# Nanobody edits against an AlpA family phage regulatory protein

Target, an AlpA family phage regulatory protein from Enterobacterales: MNTTDTTDTTNAPSPLDEPLVDMKFITQFTGSTDKWFYKQIQEGKFPKPIKLGRSSRWQKSQVEAWLQARIDESCE

Starting nanobody (VHH), numbered sequentially along the chain: QVQLVESGGGLVQPGGSLRLSCAASGFEFFLAVMYWVRQAPGKGPEWLSHMGALDGSAKYTDSVKGRFTISRDNAKNTLYLQMNSLKPDDTAVYYCVARHLLEPEVLYWGQGTQVTVSS

Modelled complex:
């Protein structure tokens, strides 16, 4: 790796970072309560959050995949 | 094909009660946020109540809180609105509205049911 040409590239933020959502978004989106979702996490039924300090985040795609799985399970 | 069909409207005296139903088909009812919306003559729509998709939690606007109760029966794909202590100001067409969590930019509307509260 050449040091003269890689400095700008290696320091750049990745444009492929996936959007993160918080519990406020999830509850507003679903109309469901944070208490319900925290119970699901505790029971292993909803993905555990990424912890950013005091904040909990989820990948938006992770939440969408979880929703799709609910449909797949109901179509038995 | 998504369908929402409201029923249970009618003429009632002030202080009376009505129960509205909304039969849903063509989508996964349990993954929809369900709403009751009313529109009185010459006024804009008023979003009265909604019920969350997953936990069934209910929210109400102040004008109906304590008098109206939203509920759902996922086994019957049916949304309900119990309306008590009705007032002339409650006279409107009442609509059932659905937002499916996997189609969040689309709202599906029923045809509405007329509620008339006459003194």
């Amino acid at each position: 790796m050449n040091t003269t040409d890689t400095t700008d590239t290696t320091n750049a933020p990745s444009p492929l970072d996936e959007p993160l959502v918080d519990m406020k978004f999830i509850t507003q989106f679903t109309g469901s309560t944070d208490k319900w979702f925290y119970k699901q996490i505790q029971e292993g039924k909803f993905p555990k959050p990424i912890k950013l300090g005091r904040s909990s985040r989820w990948q938006k795609s992770q939440v969408e995949a979880w929703l799709q799985a609910r449909i797949d399970e109901s179509c038995e | 094909q998504v369908q929402l069909v409201e029923s249970g409207g009618g003429l009632v005296q002030p202080g009376g009660s009505l129960r509205l139903s909304c039969a849903a088909s063509g989508f996964e009812f349990f993954l929809a946020v369900m709403y009751w919306v009313r529109q009185a003559p010459g006024k804009g729509p008023e979003w009265l109540s909604h019920m969350g998709a997953l936990d069934g939690s209910a929210k109400y606007t102040d004008s109906v809180k304590g008098r109206f109760t939203i509920s759902r029966d996922n086994a019957k794909n049916t949304l309900y609105l119990q309306m008590n202590s009705l007032k002339p100001d409650d006279t409107a067409v009442y609509y059932c509205v659905a937002r499916h969590l996997l189609e969040p930019e689309v709202l599906y509307w029923g045809q509405g049911t007329q509620v008339t509260v006459s003194s």

All binding outcomes here are judged from computed structures, so neither the structures nor the outcomes are measurements.

## The binder's three CDR loops

Step 1 changes binder glutamate 28 to tyrosine and aspartate 55 to lysine, and predicted affinity decreases. In the starting design, which is the incumbent, Glu28 of CDR1 rests on target Ile71. Asp55 of CDR2 hydrogen-bonds to target Ser32 and Thr33 and lies against target Trp36. The variant cannot be placed reliably on the target. A long, positive lysine is probably a poor substitute for a short hydrogen-bond acceptor, but this step does not separate the two edits.

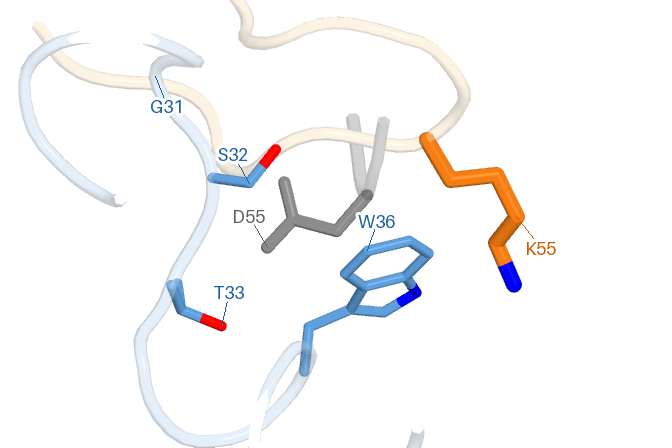
Aspartate 55 to lysine, laid onto the incumbent's pose near target Gly31, Ser32, Thr33 and Trp36, with the old side chain gray, the new one orange and target residues blue. In every panel, a dashed line is a polar contact in that particular model; only those that persist from model to model count as bonds in the text.

In step 2, binder glutamate 105 to aspartate leaves predicted affinity about the same. Neither side chain at this CDR3 position makes lasting contact with the target, which may be why shortening it matters little. The incumbent stays.

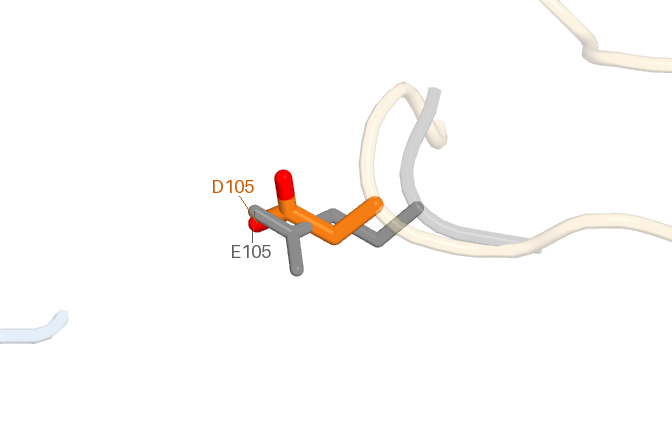
Glutamate 105 to aspartate, with no target residue close enough to be drawn.

Step 3 makes a single edit, binder glutamate 28 to methionine, which decreases predicted affinity. Methionine might seem a natural partner for target Ile71, yet the modelled binding mode becomes uncertain. The contacts do not explain this, and Glu28 is retained.

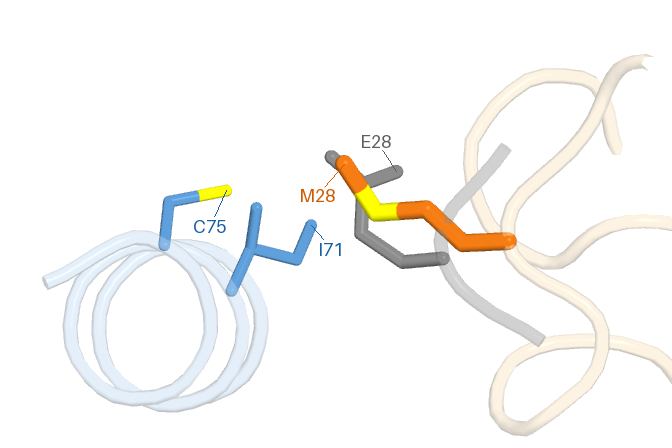
Glutamate 28 to methionine, beside target Ile71 and Cys75.

Step 4 pairs binder leucine 31 to methionine with glycine 52 to serine, and predicted affinity falls. Leu31 of CDR1 sits on target Ile71, while Gly52 of CDR2 only grazes target Thr30, Gly31 and Ser32. No dependable arrangement emerges for the variant. Serine could crowd that close approach, or flexible methionine could pack less well than leucine. Both edits are dropped.

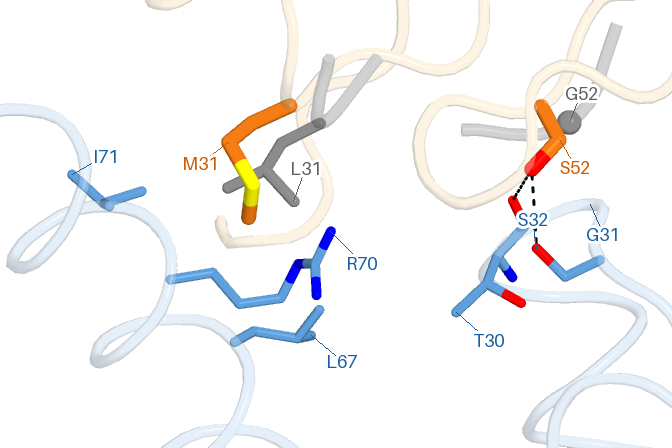
Leucine 31 to methionine and glycine 52 to serine, with target Thr30, Gly31, Ser32, Leu67, Arg70 and Ile71.

With binder leucine 101 to phenylalanine and leucine 102 to glycine, step 5 shows a decrease in predicted affinity. These CDR3 leucines cover a largely nonpolar surface: Leu101 meets target Phe29, Thr30 and Leu67, and Leu102 meets target Leu67, Gln68 and Ile71. One edit adds a rigid ring and the other removes a side chain, and either could account for the variant's uncertain placement. The incumbent is unchanged.

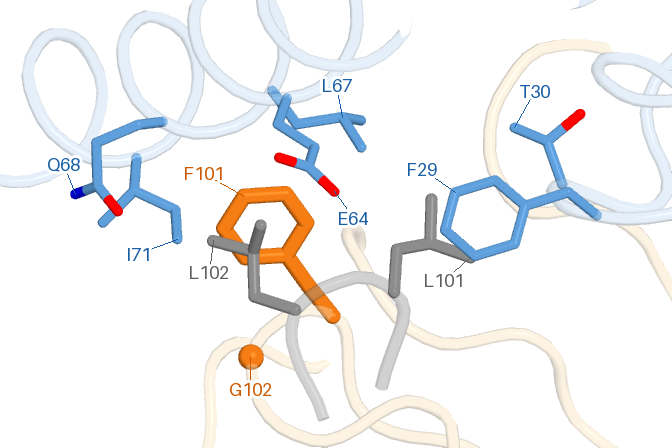
Leucine 101 to phenylalanine and leucine 102 to glycine, laid onto the incumbent's pose near target Phe29, Thr30, Glu64, Leu67, Gln68 and Ile71.

## The target's aromatic patch and its surroundings

Step 6 changes binder leucine 54 to phenylalanine, and predicted affinity increases sharply. Leu54 of CDR2 lies against target Thr30, Trp36, Phe37 and Trp66, and its backbone hydrogen-bonds to target Ser32. Phe54 keeps all of this and also packs against target Ser32 and Leu67. A broad, flat ring probably fills this aromatic patch more completely than leucine does. Nearby, binder Asp55 loses its backbone bond to target Ser32 but gains packing on Thr33, and binder Leu102 leaves target Gln68. The variant becomes the incumbent.

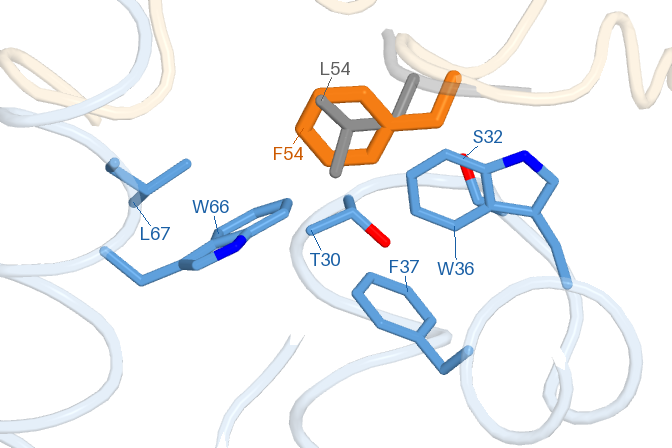
Leucine 54 to phenylalanine, among target Thr30, Ser32, Trp36, Phe37, Trp66 and Leu67.

Step 7 combines binder phenylalanine 30 to asparagine with phenylalanine 54 to leucine, for a large decrease in predicted affinity. Phe30 of CDR1 had rested on target Arg70 and Ser74, and the variant has no well-defined position on the target. Undoing the edit of step 6 probably explains much of the loss, so the cost of Asn30 is unknown. Both phenylalanines remain.

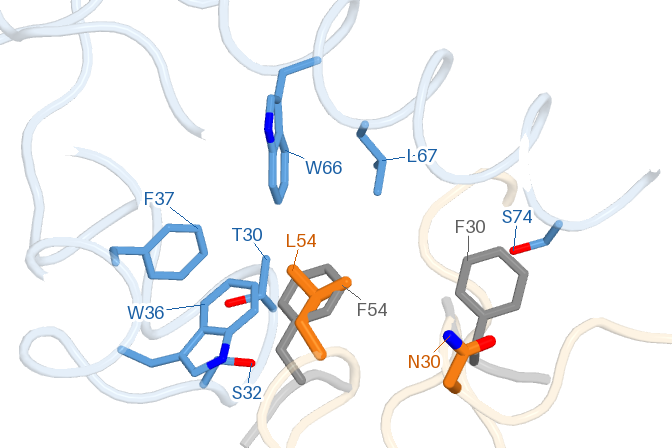
Phenylalanine 54 to leucine and phenylalanine 30 to asparagine, with target Thr30, Ser32, Trp36, Phe37, Trp66, Leu67 and Ser74.

In step 8, binder valine 33 to histidine and leucine 102 to tryptophan together decrease predicted affinity steeply. Val33 of CDR1 touches target Thr30, and Leu102 touches target Leu67 and Ile71. Both replacements are bulkier, so crowding is a plausible reason that no reliable complex is modelled. Neither is kept.

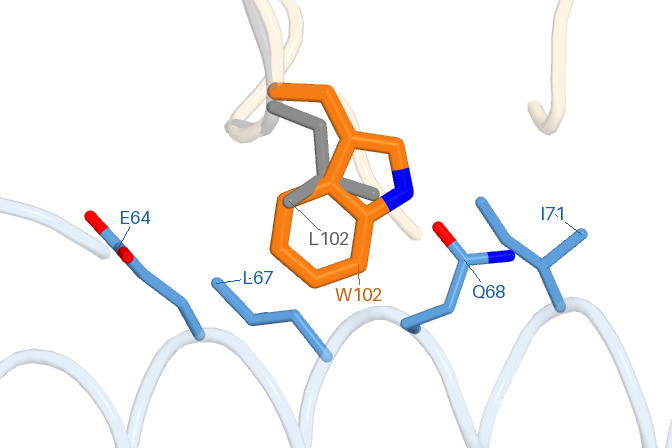
Leucine 102 to tryptophan, laid onto the incumbent's pose near target Glu64, Leu67, Gln68 and Ile71.

Step 9 introduces binder leucine 31 to phenylalanine and alanine 58 to threonine, and predicted affinity increases. In the incumbent, Leu31 contacts target Arg70 and Ile71, and Phe31 extends along the same helix to Ser74. Binder Phe30 gives up target Arg70 and Ser74, and binder Glu28 gives up Ile71. The backbone of binder Ala53 gains a hydrogen bond to target Ser32. Position 58 in CDR2 has no steady contact before or after, so the ring's wider coverage is the likelier cause, although it is not tested alone. Both edits enter the incumbent.

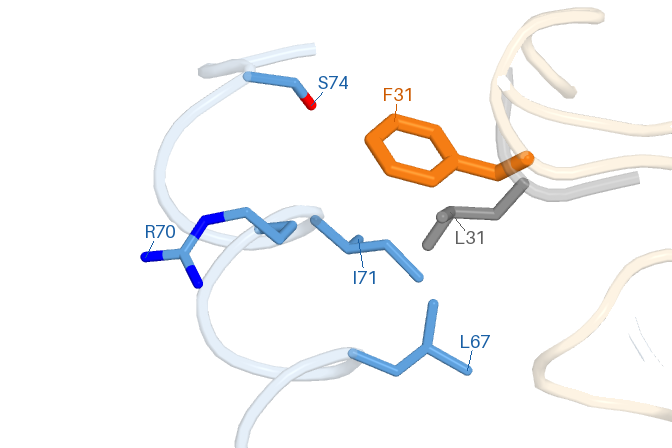
Leucine 31 to phenylalanine, against target Leu67, Arg70, Ile71 and Ser74.

Step 10, binder phenylalanine 54 to serine with aspartate 55 to glutamate, decreases predicted affinity greatly. Serine is too small and polar to replace a ring among target Trp36, Phe37 and Trp66. Glutamate keeps the charge of Asp55 but may overreach its partners, target Ser32 and Thr33. With no trustworthy model of the variant, the loss cannot be divided between them. The incumbent stands.

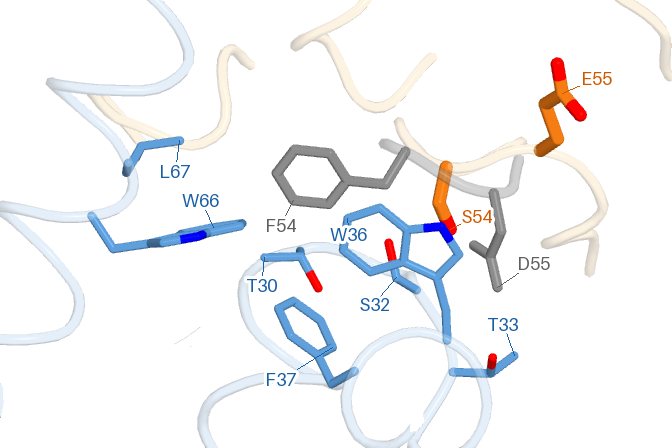
Phenylalanine 54 to serine and aspartate 55 to glutamate, laid onto the incumbent's pose near target Thr30, Ser32, Thr33, Trp36, Phe37, Trp66 and Leu67.

## CDR3 and the target helices

Step 11 tests binder leucine 101 to phenylalanine alone, and predicted affinity drops sharply. Leu101 fits against target Phe29, Thr30 and Leu67, whereas the variant finds no convincing placement. Since both residues are hydrophobic, the difficulty is probably size or shape, which could also account for step 5. Leu101 stays.

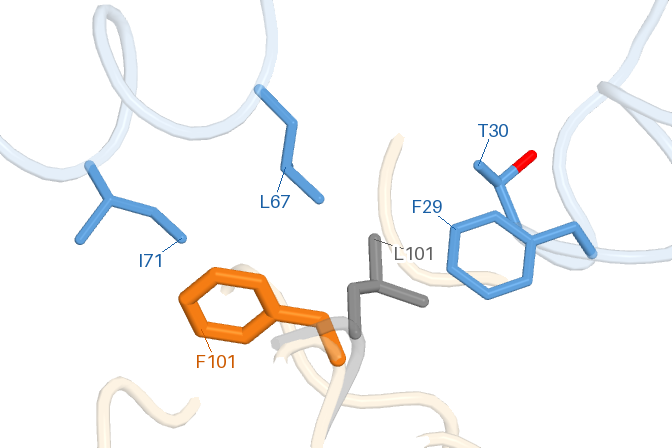
Leucine 101 to phenylalanine, laid onto the incumbent's pose near target Phe29, Thr30, Leu67 and Ile71.

Binder arginine 99 to serine, in step 12, decreases predicted affinity. Arg99 of CDR3 hydrogen-bonds to the backbone of target Phe29, while Ser99 makes no lasting contact. The bond from binder Ala53 to target Ser32 also disappears. Serine is presumably too short to reach the target backbone, and the incumbent keeps its arginine.

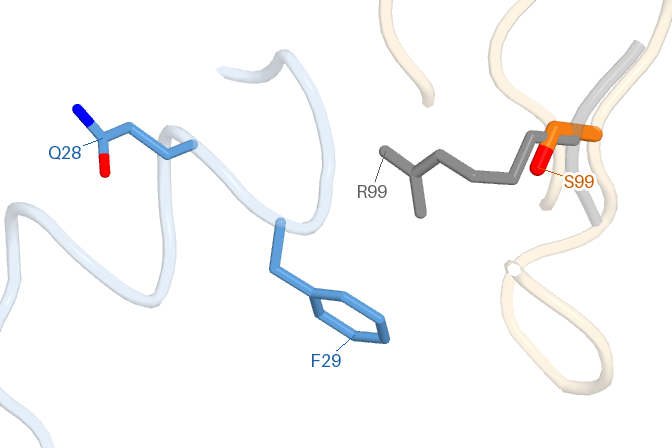
Arginine 99 to serine, near target Gln28 and Phe29.

Step 13 joins binder glutamine-for-glutamate at 28 with a CDR3 edit, that is, glutamate 28 to glutamine and leucine 102 to alanine, and predicted affinity increases. Glu28 had only brushed target Ser74, but binder Gln28 hydrogen-bonds to it, its amide able both to donate and to accept. Ala102 keeps just faint contact with target Leu67 and Ile71, suggesting that the leucine's packing is dispensable here. The bond from binder Ala53 to target Ser32 is lost. The new hydrogen bond may drive the gain, but neither edit is isolated, and both are carried forward.

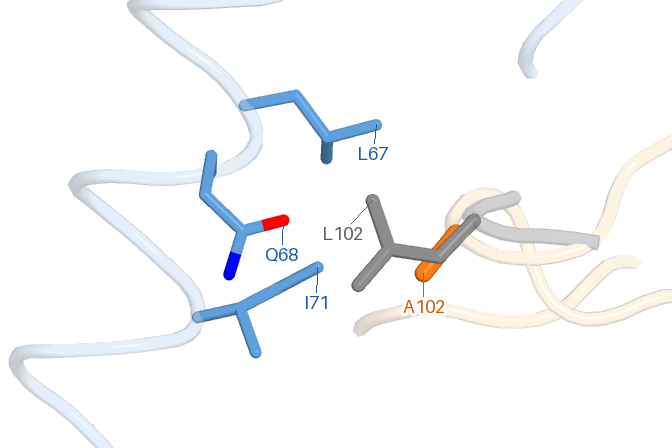
Leucine 102 to alanine, beside target Leu67, Gln68 and Ile71.

## The target loop around Ser32

Step 14 changes binder valine 33 to leucine and serine 57 to arginine, and predicted affinity decreases greatly. Leu33 still packs on target Thr30. Where Ser57 of CDR2 simply touched target Ser32, Arg57 hydrogen-bonds to the backbone of target Thr27, Gly31 and Ser32 and packs on Gly31. Binder Gln28 also gains a bond to the backbone of target Ile71. However, binder Arg99 loses its bond to target Phe29, and binder Asp55 no longer packs on Ser32. The larger side chains may disturb the existing fit more than the new bonds repay. Neither edit is adopted.

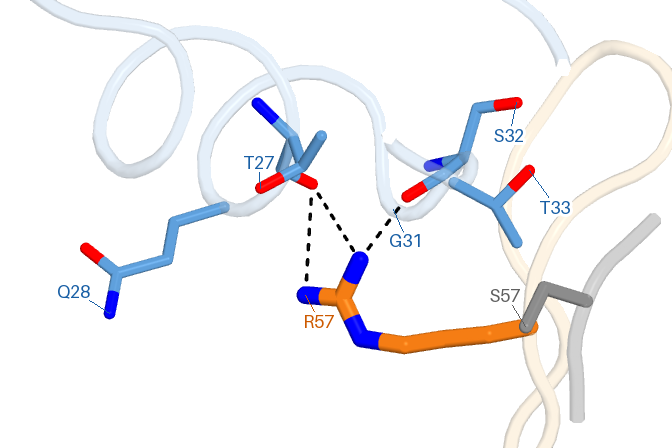
Serine 57 to arginine, with target Thr27, Gln28, Gly31, Ser32 and Thr33.

In step 15, binder aspartate 55 to lysine alone brings a large decrease in predicted affinity. Asp55 hydrogen-bonds to target Ser32 and Thr33 and lies against Trp36, and the variant has no dependable binding mode. Lysine is longer and cannot accept hydrogen bonds through its charged tip, which may also explain step 1. The incumbent retains Asp55.

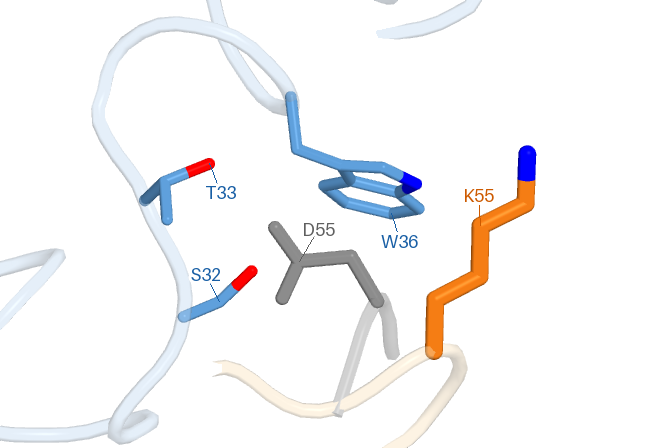
Aspartate 55 to lysine, laid onto the incumbent's pose near target Ser32, Thr33 and Trp36.

Step 16 makes the binder edits aspartate 55 to valine and leucine 101 to asparagine, and predicted affinity falls steeply. Valine has no polar group to offer target Ser32 and Thr33, while asparagine brings an amide to the nonpolar surface of target Phe29 and Leu67. Either mismatch could explain why the complex cannot be modelled with confidence. Both edits are discarded.

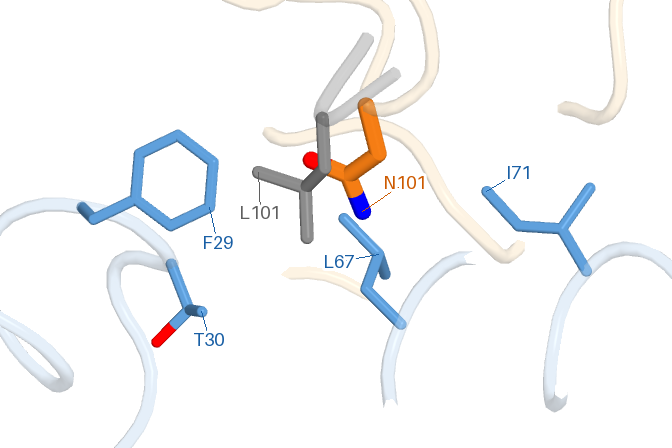
Leucine 101 to asparagine, laid onto the incumbent's pose near target Phe29, Thr30, Leu67 and Ile71.

## The interface as a whole

The best design is the incumbent from step 13: QVQLVESGGGLVQPGGSLRLSCAASGFQFFFAVMYWVRQAPGKGPEWLSHMGAFDGSTKYTDSVKGRFTISRDNAKNTLYLQMNSLKPDDTAVYYCVARHLAEPEVLYWGQGTQVTVSS

It differs from the start at binder Gln28, Phe31, Phe54, Thr58 and Ala102. Its predicted affinity is much higher, and its interface is modelled with confidence.

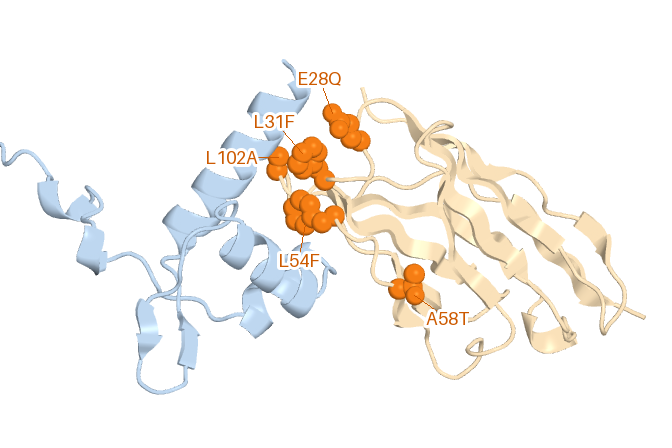
The whole final complex, with the target pale blue, the binder pale orange and the side chains that differ from the start as orange spheres.

The predictions favor an aromatic ring at binder position 54, set among target Trp36, Phe37 and Trp66, and this is the one gain traced to a single edit. Beside it they favor a short acceptor, Asp55, for target Ser32 and Thr33. In CDR3 they favor a long donor, Arg99, for the backbone of target Phe29, and an aliphatic Leu101 against target Phe29, Thr30 and Leu67. Binder Val33 and the backbone of Ala53 meet target Thr30, while binder Ser57 and Pro104 rest on target Ser32 and Phe29, respectively.

Along the target helix from Arg70 to Ser74, the predictions favor binder Phe31 and Gln28 and accept a small Ala102, although each comes from a paired edit. They disfavor methionine at binder position 28, lysine at 55, serine at 99 and phenylalanine at 101. Less certainly, they argue against a small polar residue at 54 and added bulk at 33, 57 or 102, even where that bulk brings new hydrogen bonds.